The surface this nanobody covers is mostly a set of beta strands, where aromatic and small nonpolar side chains lie beside a run of acidic ones. It belongs to an immunity 53 family protein from Paenibacillus, and the sequence used here may be a single domain of it.

Target: MLSLQNNVSKKEVDTLDTLKWLQTWYEQNCNGDWEHSNGVKIETVDNPGWYVEINLVETKLEYKCFDLKEIEKDEQNWYYCKVEDGVFHGAGGAGNLEEILICFKQWATEE

Starting nanobody: QVQLQESGGGLVQPGGSLRLSCAASGTTYGLDRAGWYRQAPGKERELVASIFLDLMTDYAESVEGRFTISRDNVKNTLYLQMNSLKPEDTAMYYCRDRRSFSWGQGTQVTVSS

In silico complex, binder last:
């Protein structure tokens, strides 16, 4: 489908694309077994902010190198992403869930 | 206004240990998003260890397995336990509150035989 709106910002398109991409990524890893012990966890934390865990064990990403990403714009606008022991970890300010998920997608899809 | 006071630096032999402390005042959140940085002569300041609540810690590759960051929310204090110290760990060590971007004054660590 052509763009739904000619004036839709790149950020708005990237956000929609990221959520659909994450759903597809999860679905592609579901095989009748993996999803019983693995998955995506997104929760709010008392900072305030967001915390994200995505299990990578037995996925194509399990051993993929991740360079620690730390963005600190101000007290409200920050996020951190890392991979450790087969888990992607993301943390961010209350308005930064989107950046965490984009970070995961970008890493997961780059060569 | 957040104020940070480091202590615990000093002169130590290779293989030795030190524990750095950073006491915070002017905050109610207790250094819940904070880190330790270091700067050796002629080098840029670098992140050594960071902590976010009880959820994430991270370490520079050069110190992983030797240093441990922790916090005591009751005492409003951030710690860096440094074990198996090497001459290349010689630097001024700074505490940083990553919420307010405040820095401490630094404490010198010197590892020399």
């Amino acid at each position: 489908m052509l763009s739904l709106q000619n004036n839709v910002s790149k950020k708005e398109v990237d956000t929609l694309d990221t959520l659909k991409w994450l759903q597809t990524w999860y679905e592609q890893n579901c095989n009748g077994d993996w999803e019983h012990s693995n998955g995506v966890k997104i929760e709010t934390v008392d900072n305030p902010g967001w915390y994200v865990e995505i299990n990578l064990v037995e996925t194509k990403l399990e051993y993929k190198c991740f360079d620690l990403k730390e963005i600190e714009k101000d007290e409200q606008n920050w996020y951190y992403c890392k991979v450790e022991d087969g888990v992607f970890h993301g943390a961010g300010g209350a308005g930064n869930l989107e950046e965490i998920l984009i970070c995961f997608k970008q890493w997961a899809t780059e060569e | 206004q957040v104020q940070l006071q480091e202590s615990g630096g000093g002169l130590v032999q290779p293989g030795g240990s030190l524990r750095l402390s950073c006491a915070a005042s002017g905050t109610t959140y207790g250094l819940d998003r904070a880190g330790w940085y270091r700067q050796a002569p002629g080098k840029e300041r670098e992140l050594v260890a960071s902590i976010f609540l009880d959820l994430m810690t991270d370490y520079a590759e050069s110190v992983e397995g030797r240093f441990t960051i922790s916090r005591d929310n009751v005492k409003n204090t951030l710690y860096l336990q440094m074990n198996s110290l090497k001459p290349e760990d010689t630097a001024m060590y700074y505490c940083r509150d990553r919420r307010s971007f405040s820095w401490g004054q630094g404490t010198q660590v010197t590892v020399s035989s």

All structures and outcomes here are computed, not measured in a lab. Each step mutates the parent sequence, meaning the best design so far, and its mutations are kept only if the result ranks higher.

## Step 1: D32E+F101L

What happens with D32E+F101L, a longer acid in the binder's CDR1 loop and a smaller hydrophobic residue in CDR3? The pair is predicted to weaken binding.

E32 keeps the hydrogen bond to target N47 but brings its negative charge near target D46. The F101 ring lay against target E72 and D74, whereas leucine only grazes E72. Either repulsion or lost packing could be responsible.

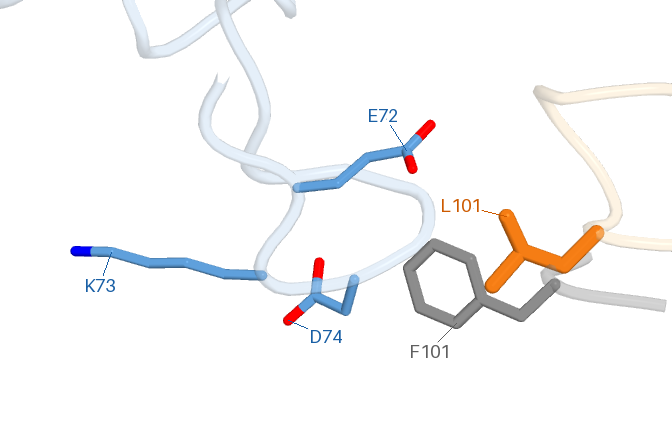
F101L beside target E72, K73 and D74, with the old side chain in gray, the new one in orange and target residues in blue. In every panel, a dashed line is a polar contact in that particular model; the description keeps to bonds found in a majority of the models.

## Step 2: F52Y+D58L

How does CDR2 take F52Y+D58L? The design ranks higher and becomes the parent sequence.

Y52 gives up target V45 but stays against W78 and A91 and adds a hydrogen bond to N47. D58 sat near the like charge of target E70. Leucine removes that charge and extends the packing from target L68 to Y80 and K82. Both changes look helpful, and this step cannot divide the credit.

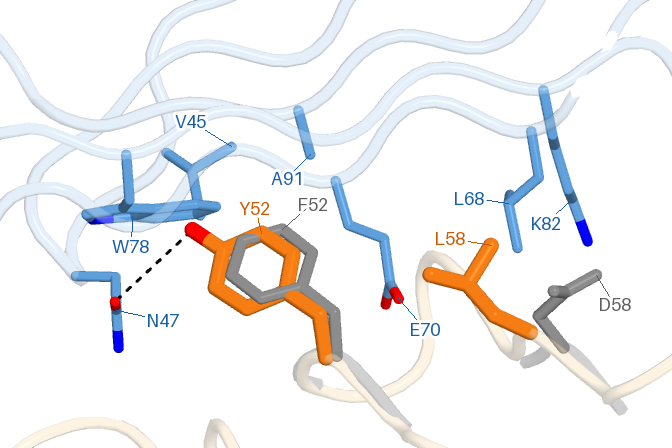
F52Y+D58L among target V45, N47, L68, E70, W78, K82 and A91.

## Step 3: Y52H+R99Q

What about Y52H+R99Q, a smaller ring in CDR2 and a neutral amide in CDR3? It ranks far lower, and the prediction cannot place the binder reliably.

In the parent sequence, Y52 covers target W78 and A91, while R99 hydrogen-bonds to the backbone of target N47. Histidine offers less nonpolar surface and glutamine less reach, so either might undermine the fit.

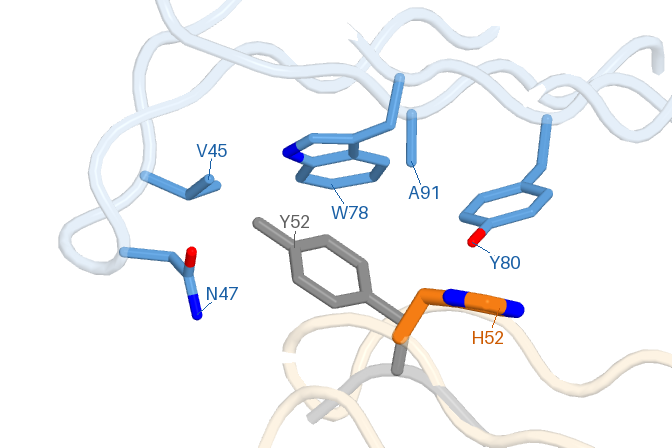
Y52H with target V45, N47, W78, Y80 and A91.

## Step 4: R33D+L58Y

Where does R33D+L58Y, a charge reversal in CDR1 with a larger residue in CDR2, leave the design? It is expected to be a far weaker binder, with no dependable binding arrangement.

R33 forms a salt bridge with target E72, hydrogen-bonds to Y80 and the E75 backbone, and lies against W78. A short, negative aspartate seems ill suited to those acidic neighbors, though tyrosine might also crowd the space L58 fills.

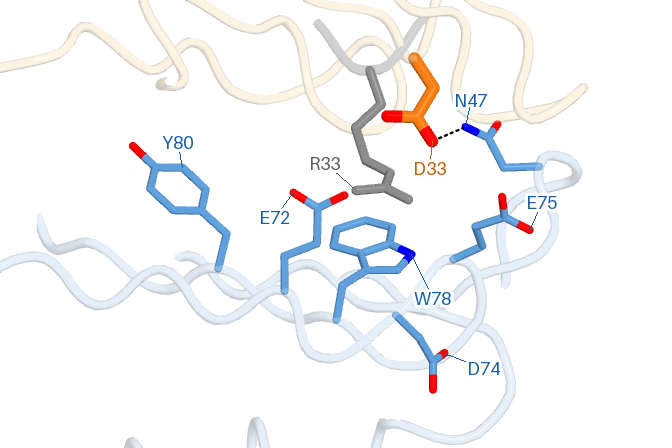
R33D with target N47, E72, D74, E75, W78 and Y80.

## Step 5: L53I+F101W

Does L53I+F101W, which reshapes hydrophobic residues in CDR2 and CDR3, make a difference? It comes out behind in the prediction.

I53 touches target V45 instead of N47, and the larger W101 still contacts just target D74. Nearby, binder L55 loses target V45 and its backbone hydrogen bond to Y51, and binder M56 loses target G90. Isoleucine branches closer to the backbone, which may disturb CDR2, but its effect is not isolated.

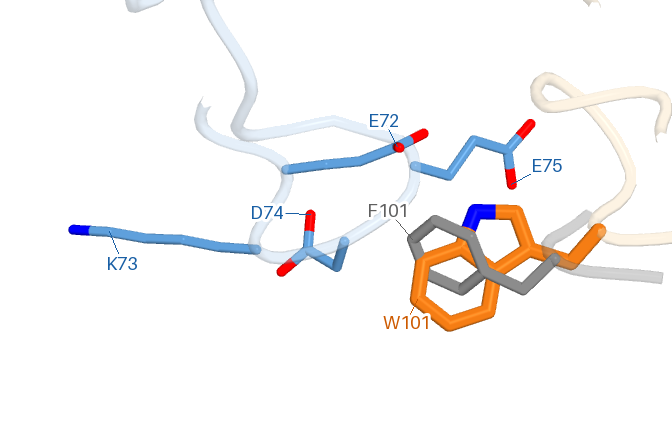
F101W beside target E72, K73, D74 and E75.

## Step 6: Y52W+L55I

What comes of reshaping CDR2 with Y52W+L55I? The pair is predicted to strengthen binding, and both mutations are carried forward.

Tryptophan keeps a hydrogen bond to target N47 and the contacts with W78 and A91, while its broader ring also reaches V45 and G49. I55 rests on target V45 and Y51 as leucine did, minus the backbone hydrogen bond. The wider coverage at 52 is the likelier cause, although the mutations arrive together.

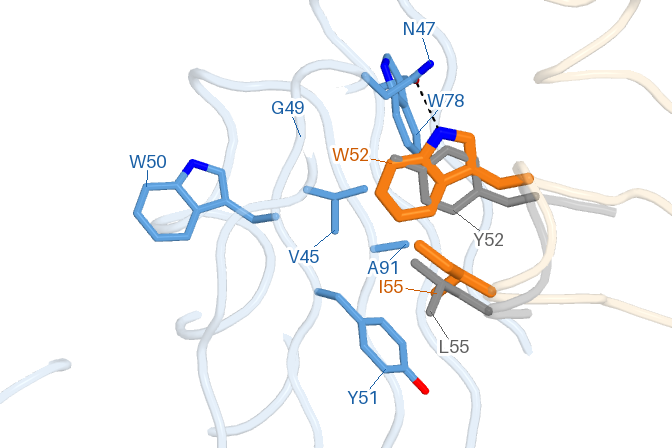
Y52W+L55I among target V45, N47, G49, W50, Y51, W78 and A91.

## Step 7: W52F

How does W52F, a return to the starting residue, compare? It ranks worse.

Phenylalanine cannot hydrogen-bond to target N47 and does not reach G49. Binder L53, I55 and R99 also lose their packing against target N47, V45 and E75, respectively. This single mutation shows a predicted preference for tryptophan, plausibly for both its size and its ring NH.

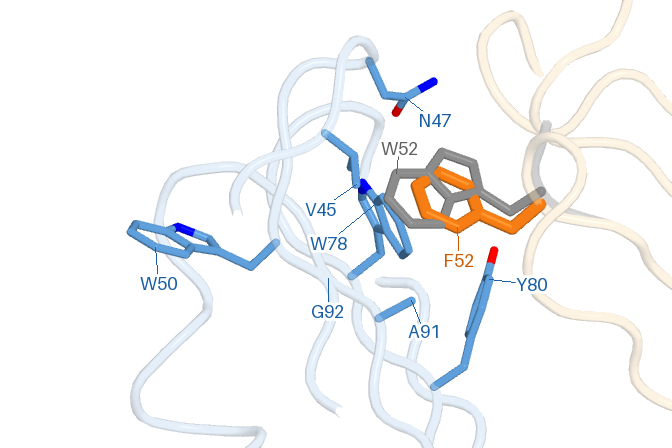
W52F with target V45, N47, W50, W78, Y80, A91 and G92.

## Step 8: L53F+Y59H

What is the effect of L53F+Y59H, both in CDR2? The design falls far behind in the prediction, and its position on the target is uncertain.

In the parent sequence, L53 leans on target N47 and Y59 only brushes target L68. Such modest contacts do not explain so large a drop.

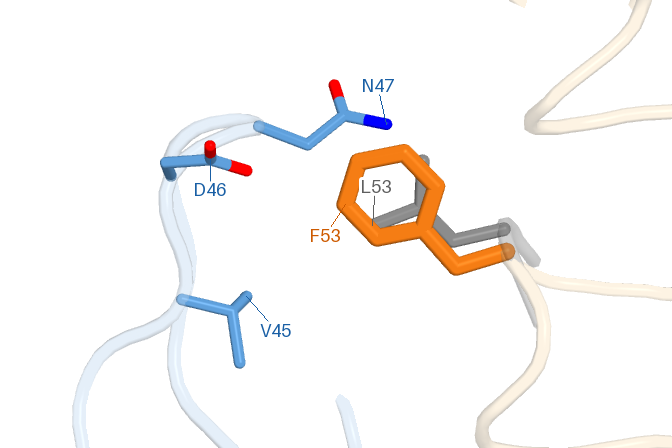
L53F near target V45, D46 and N47.

## Step 9: L53R+F101Y

How does L53R+F101Y fare, adding a charge to CDR2 and a hydroxyl to CDR3? It is predicted to weaken binding.

The new contacts look attractive: R53 forms a salt bridge with target D46, and Y101 hydrogen-bonds to the backbone of target D74 and E75. However, binder R98 loses its salt bridge to target E72, binder R99 its packing against E75, and binder W52 trades target G49 for Y51. The local gains may not cover the losses elsewhere.

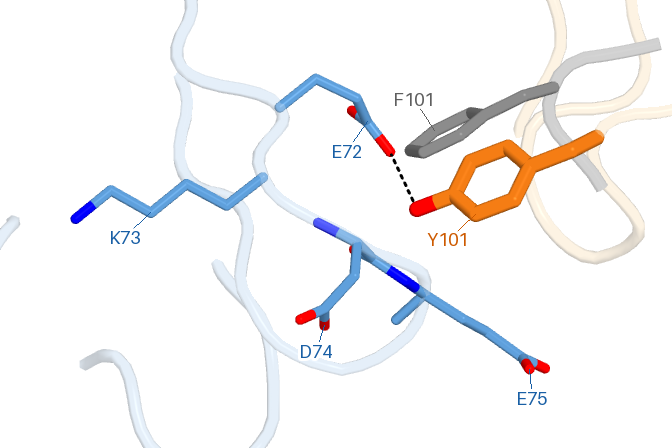
F101Y beside target E72, K73, D74 and E75.

## Step 10: R98N

What if R98N puts a short, neutral residue in CDR3? The result is expected to be a stronger binder and takes over as the parent sequence.

R98 made salt bridges with target E70 and E72 and a hydrogen bond to Y80. Asparagine touches only E72, to which it hydrogen-bonds. Meanwhile, the binder's framework residue Y37 gains a hydrogen bond to target E70, and binder R33 gains one to the D74 backbone. The smaller side chain may let these neighbors settle in, outweighing the lost salt bridges.

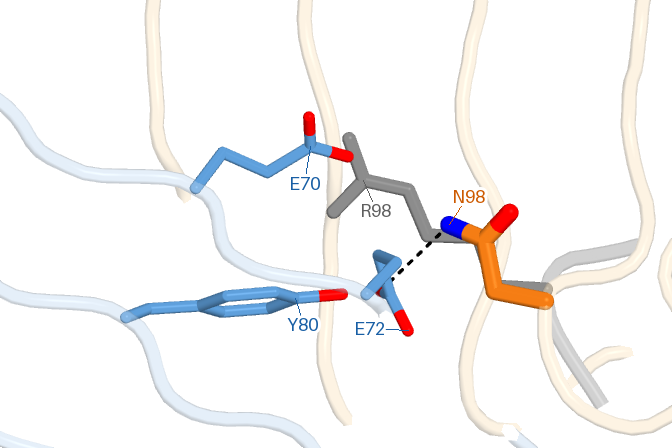
R98N with target E70, E72 and Y80.

## Step 11: R33Y+R99L

What follows when R33Y+R99L replaces arginines in CDR1 and CDR3? The design ranks far worse, with no trustworthy model of the complex.

R33 pairs with target E72 in the parent sequence, and R99 with target E75. Neither replacement can form a salt bridge, so the acidic stretch probably loses partners it needs, though each mutation's share is unknown.

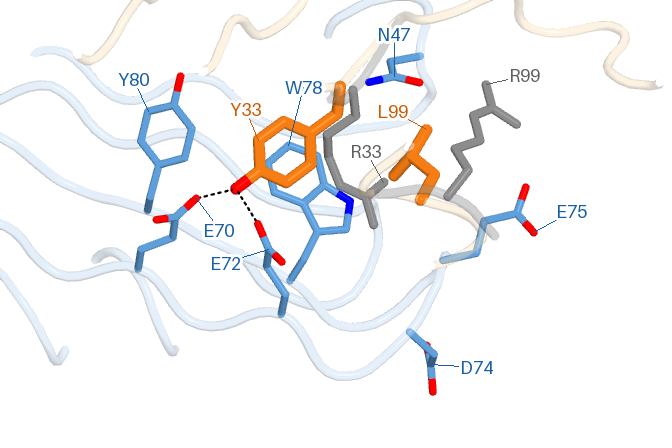
R33Y+R99L among target N47, E70, E72, D74, E75, W78 and Y80.

## Step 12: F101Y

What does F101Y do by itself? The ranking is essentially unchanged, so F101 stays.

Tyrosine adds hydrogen bonds to target E72 and the D74 backbone, but binder N98 and R33 lose theirs to those same partners. The bonds appear to change hands for no net gain. This also hints that L53R caused the setback in step 9, although the parent sequence differs.

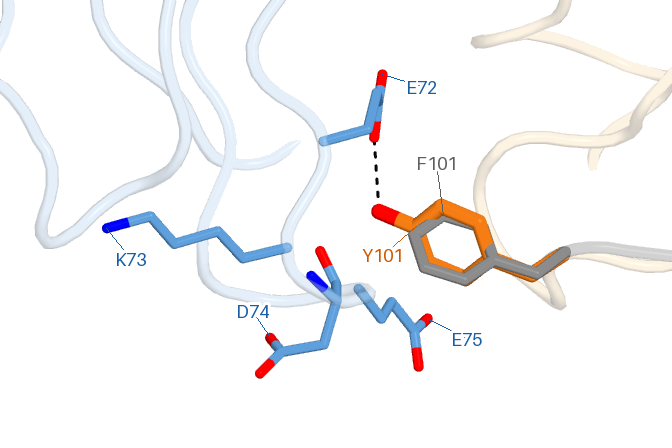
F101Y with target E72, K73, D74 and E75.

## Step 13: L53V+M56T

How does CDR2 respond to the shorter side chains of L53V+M56T? Predicted binding is far weaker, and the binder finds no convincing placement.

The long, flexible M56 spreads across target Y80, C81, K82, H89, G90 and A91, a patch that small, polar threonine is unlikely to fill. Valine may also disturb the contact L53 makes with target N47, so the loss cannot be pinned on position 56 alone.

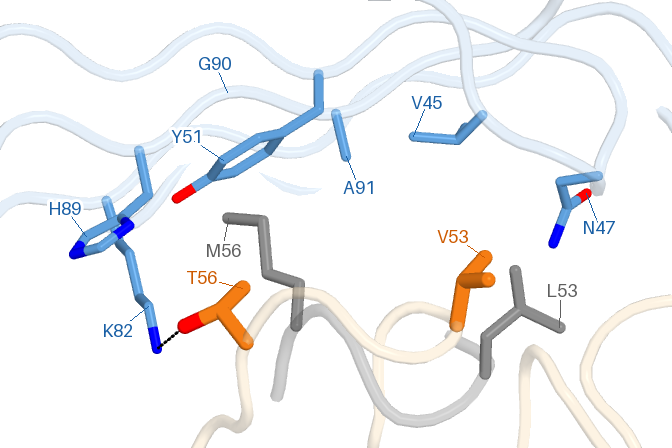
L53V+M56T among target V45, N47, Y51, K82, H89, G90 and A91.

## Step 14: I55Y

Does I55Y, an aromatic substitution in CDR2, shift the ranking? It comes out about level and is not kept.

Tyrosine meets target V45 and Y51 just as isoleucine does. There seems to be room for the ring, but it finds no new partner.

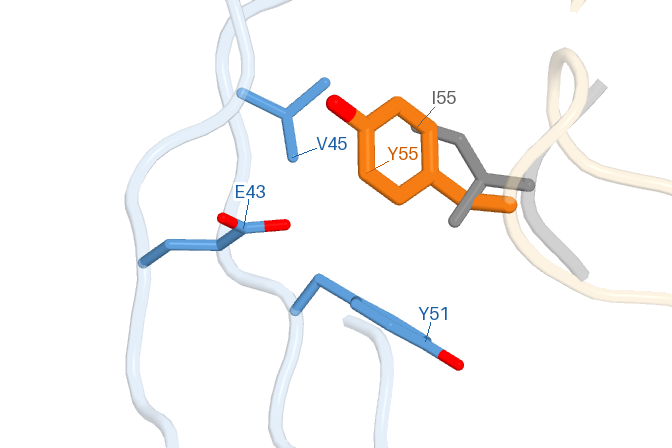
I55Y near target E43, V45 and Y51.

## Step 15: R99N

What does R99N, another arginine-to-asparagine mutation in CDR3, bring? It ranks lower.

R99 lies along target E75 and forms a salt bridge with it, while asparagine hardly reaches it. Binder D32 and R33 also lose hydrogen bonds to target N47 and the D74 backbone, respectively. Unlike position 98, this one appears to benefit from length and positive charge.

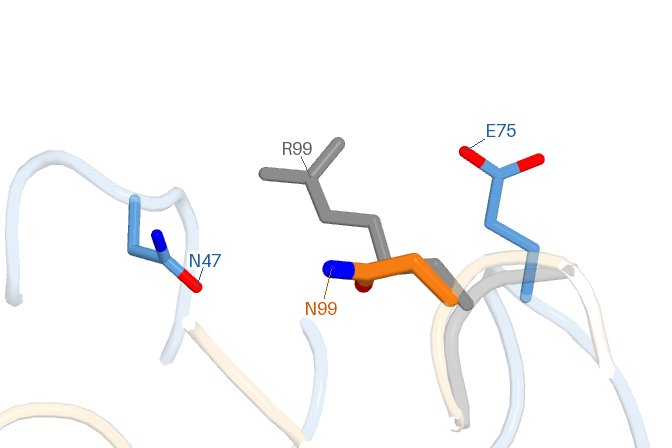
R99N with target N47 and E75.

## Step 16: W52F with N98

How does W52F compare now that the parent sequence carries N98? It is again expected to be a weaker binder.

Phenylalanine picks up target Y80 but loses G49, W50 and the hydrogen bond to N47. Seeing the same result in two backgrounds supports the idea that this site suits a broad ring able to donate a hydrogen bond.

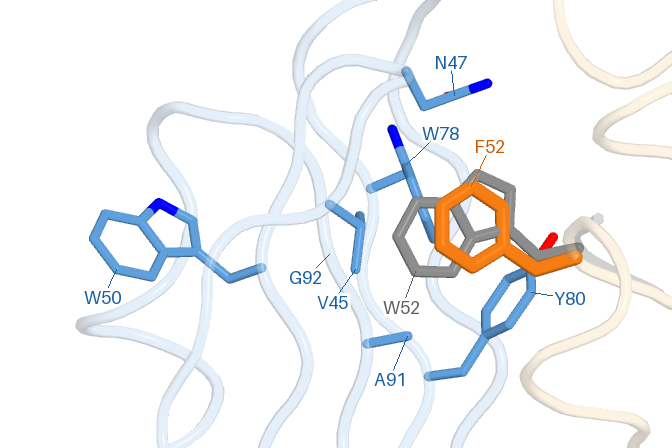
W52F among target V45, N47, W50, W78, Y80, A91 and G92.

## Step 17: I55L

What if I55L restores the original leucine in CDR2? The prediction is roughly a tie, and I55 remains.

Leucine touches target V45 and Y51 and recovers the backbone hydrogen bond to Y51, with no evident benefit. That suggests the gain in step 6 came mainly from tryptophan.

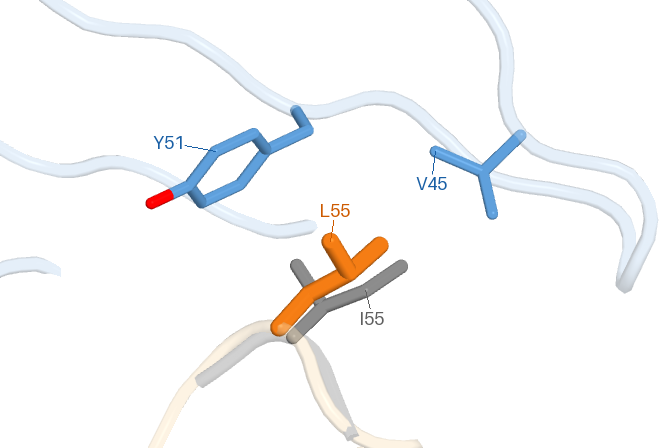
I55L beside target V45 and Y51.

## Step 18: R33I+Y59I

Where does R33I+Y59I, with isoleucines in CDR1 and CDR2, land? It ranks far lower, and the binder sits differently on the target.

I33 lies against target V45 and Y51, away from the acidic and aromatic residues that held R33. I59 has no consistent contact, where tyrosine skimmed target L68. Losing the arginine is the likelier cause, though it is not tested alone.

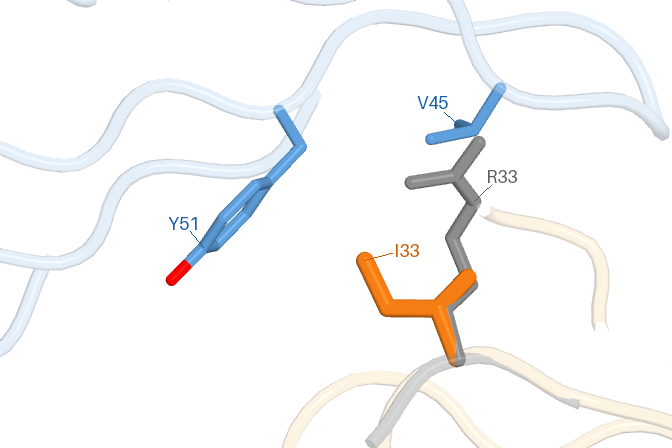
R33I near target V45 and Y51, with the old binder laid onto the new pose.

## What this target wants

The best design comes from step 10. It carries F52W+L55I+D58L+R98N relative to the starting nanobody and ranks far higher, with a confidently predicted interface.

Final nanobody: QVQLQESGGGLVQPGGSLRLSCAASGTTYGLDRAGWYRQAPGKERELVASIWLDIMTLYAESVEGRFTISRDNVKNTLYLQMNSLKPEDTAMYYCRDNRSFSWGQGTQVTVSS

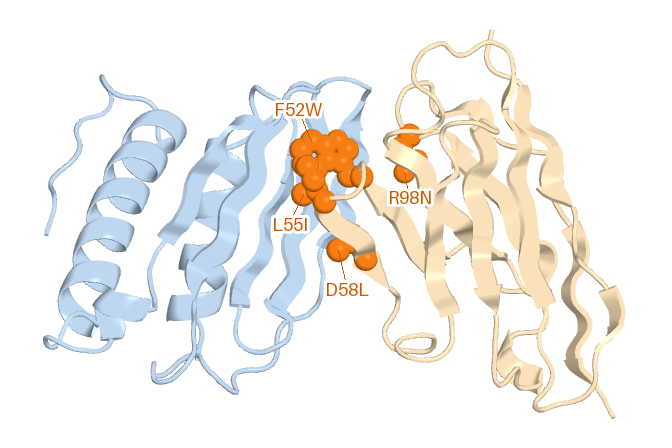
The final complex, with the target in pale blue, the binder in pale orange and side chains that differ from the start as orange spheres.

On the target's nonpolar surface, the predictions favor a hydrophobic CDR2. Binder position 52 does best with tryptophan, which covers target V45, W78 and A91 and hydrogen-bonds to N47. Methionine at 56 and uncharged leucine at 58 lie over target Y80 and K82, although the evidence for both comes from paired mutations. Position 55 accepts isoleucine, leucine or tyrosine about equally.

Along the acidic stretch, they favor positive charge in specific places: binder R33 facing target E72, and binder R99 facing E75. Position 98 does better with a short, neutral asparagine, with binder Y37 engaging target E70, and 101 takes phenylalanine or tyrosine.

The predictions argue against shrinking the ring at 52, giving up R99 or, less directly, putting binder acids beside target acids. Every pair that replaces binder R33, L53 or Y59 also ranks lower, so those residues are safest left alone. A new hydrogen bond or salt bridge is best judged together with whatever its neighbors gain or lose.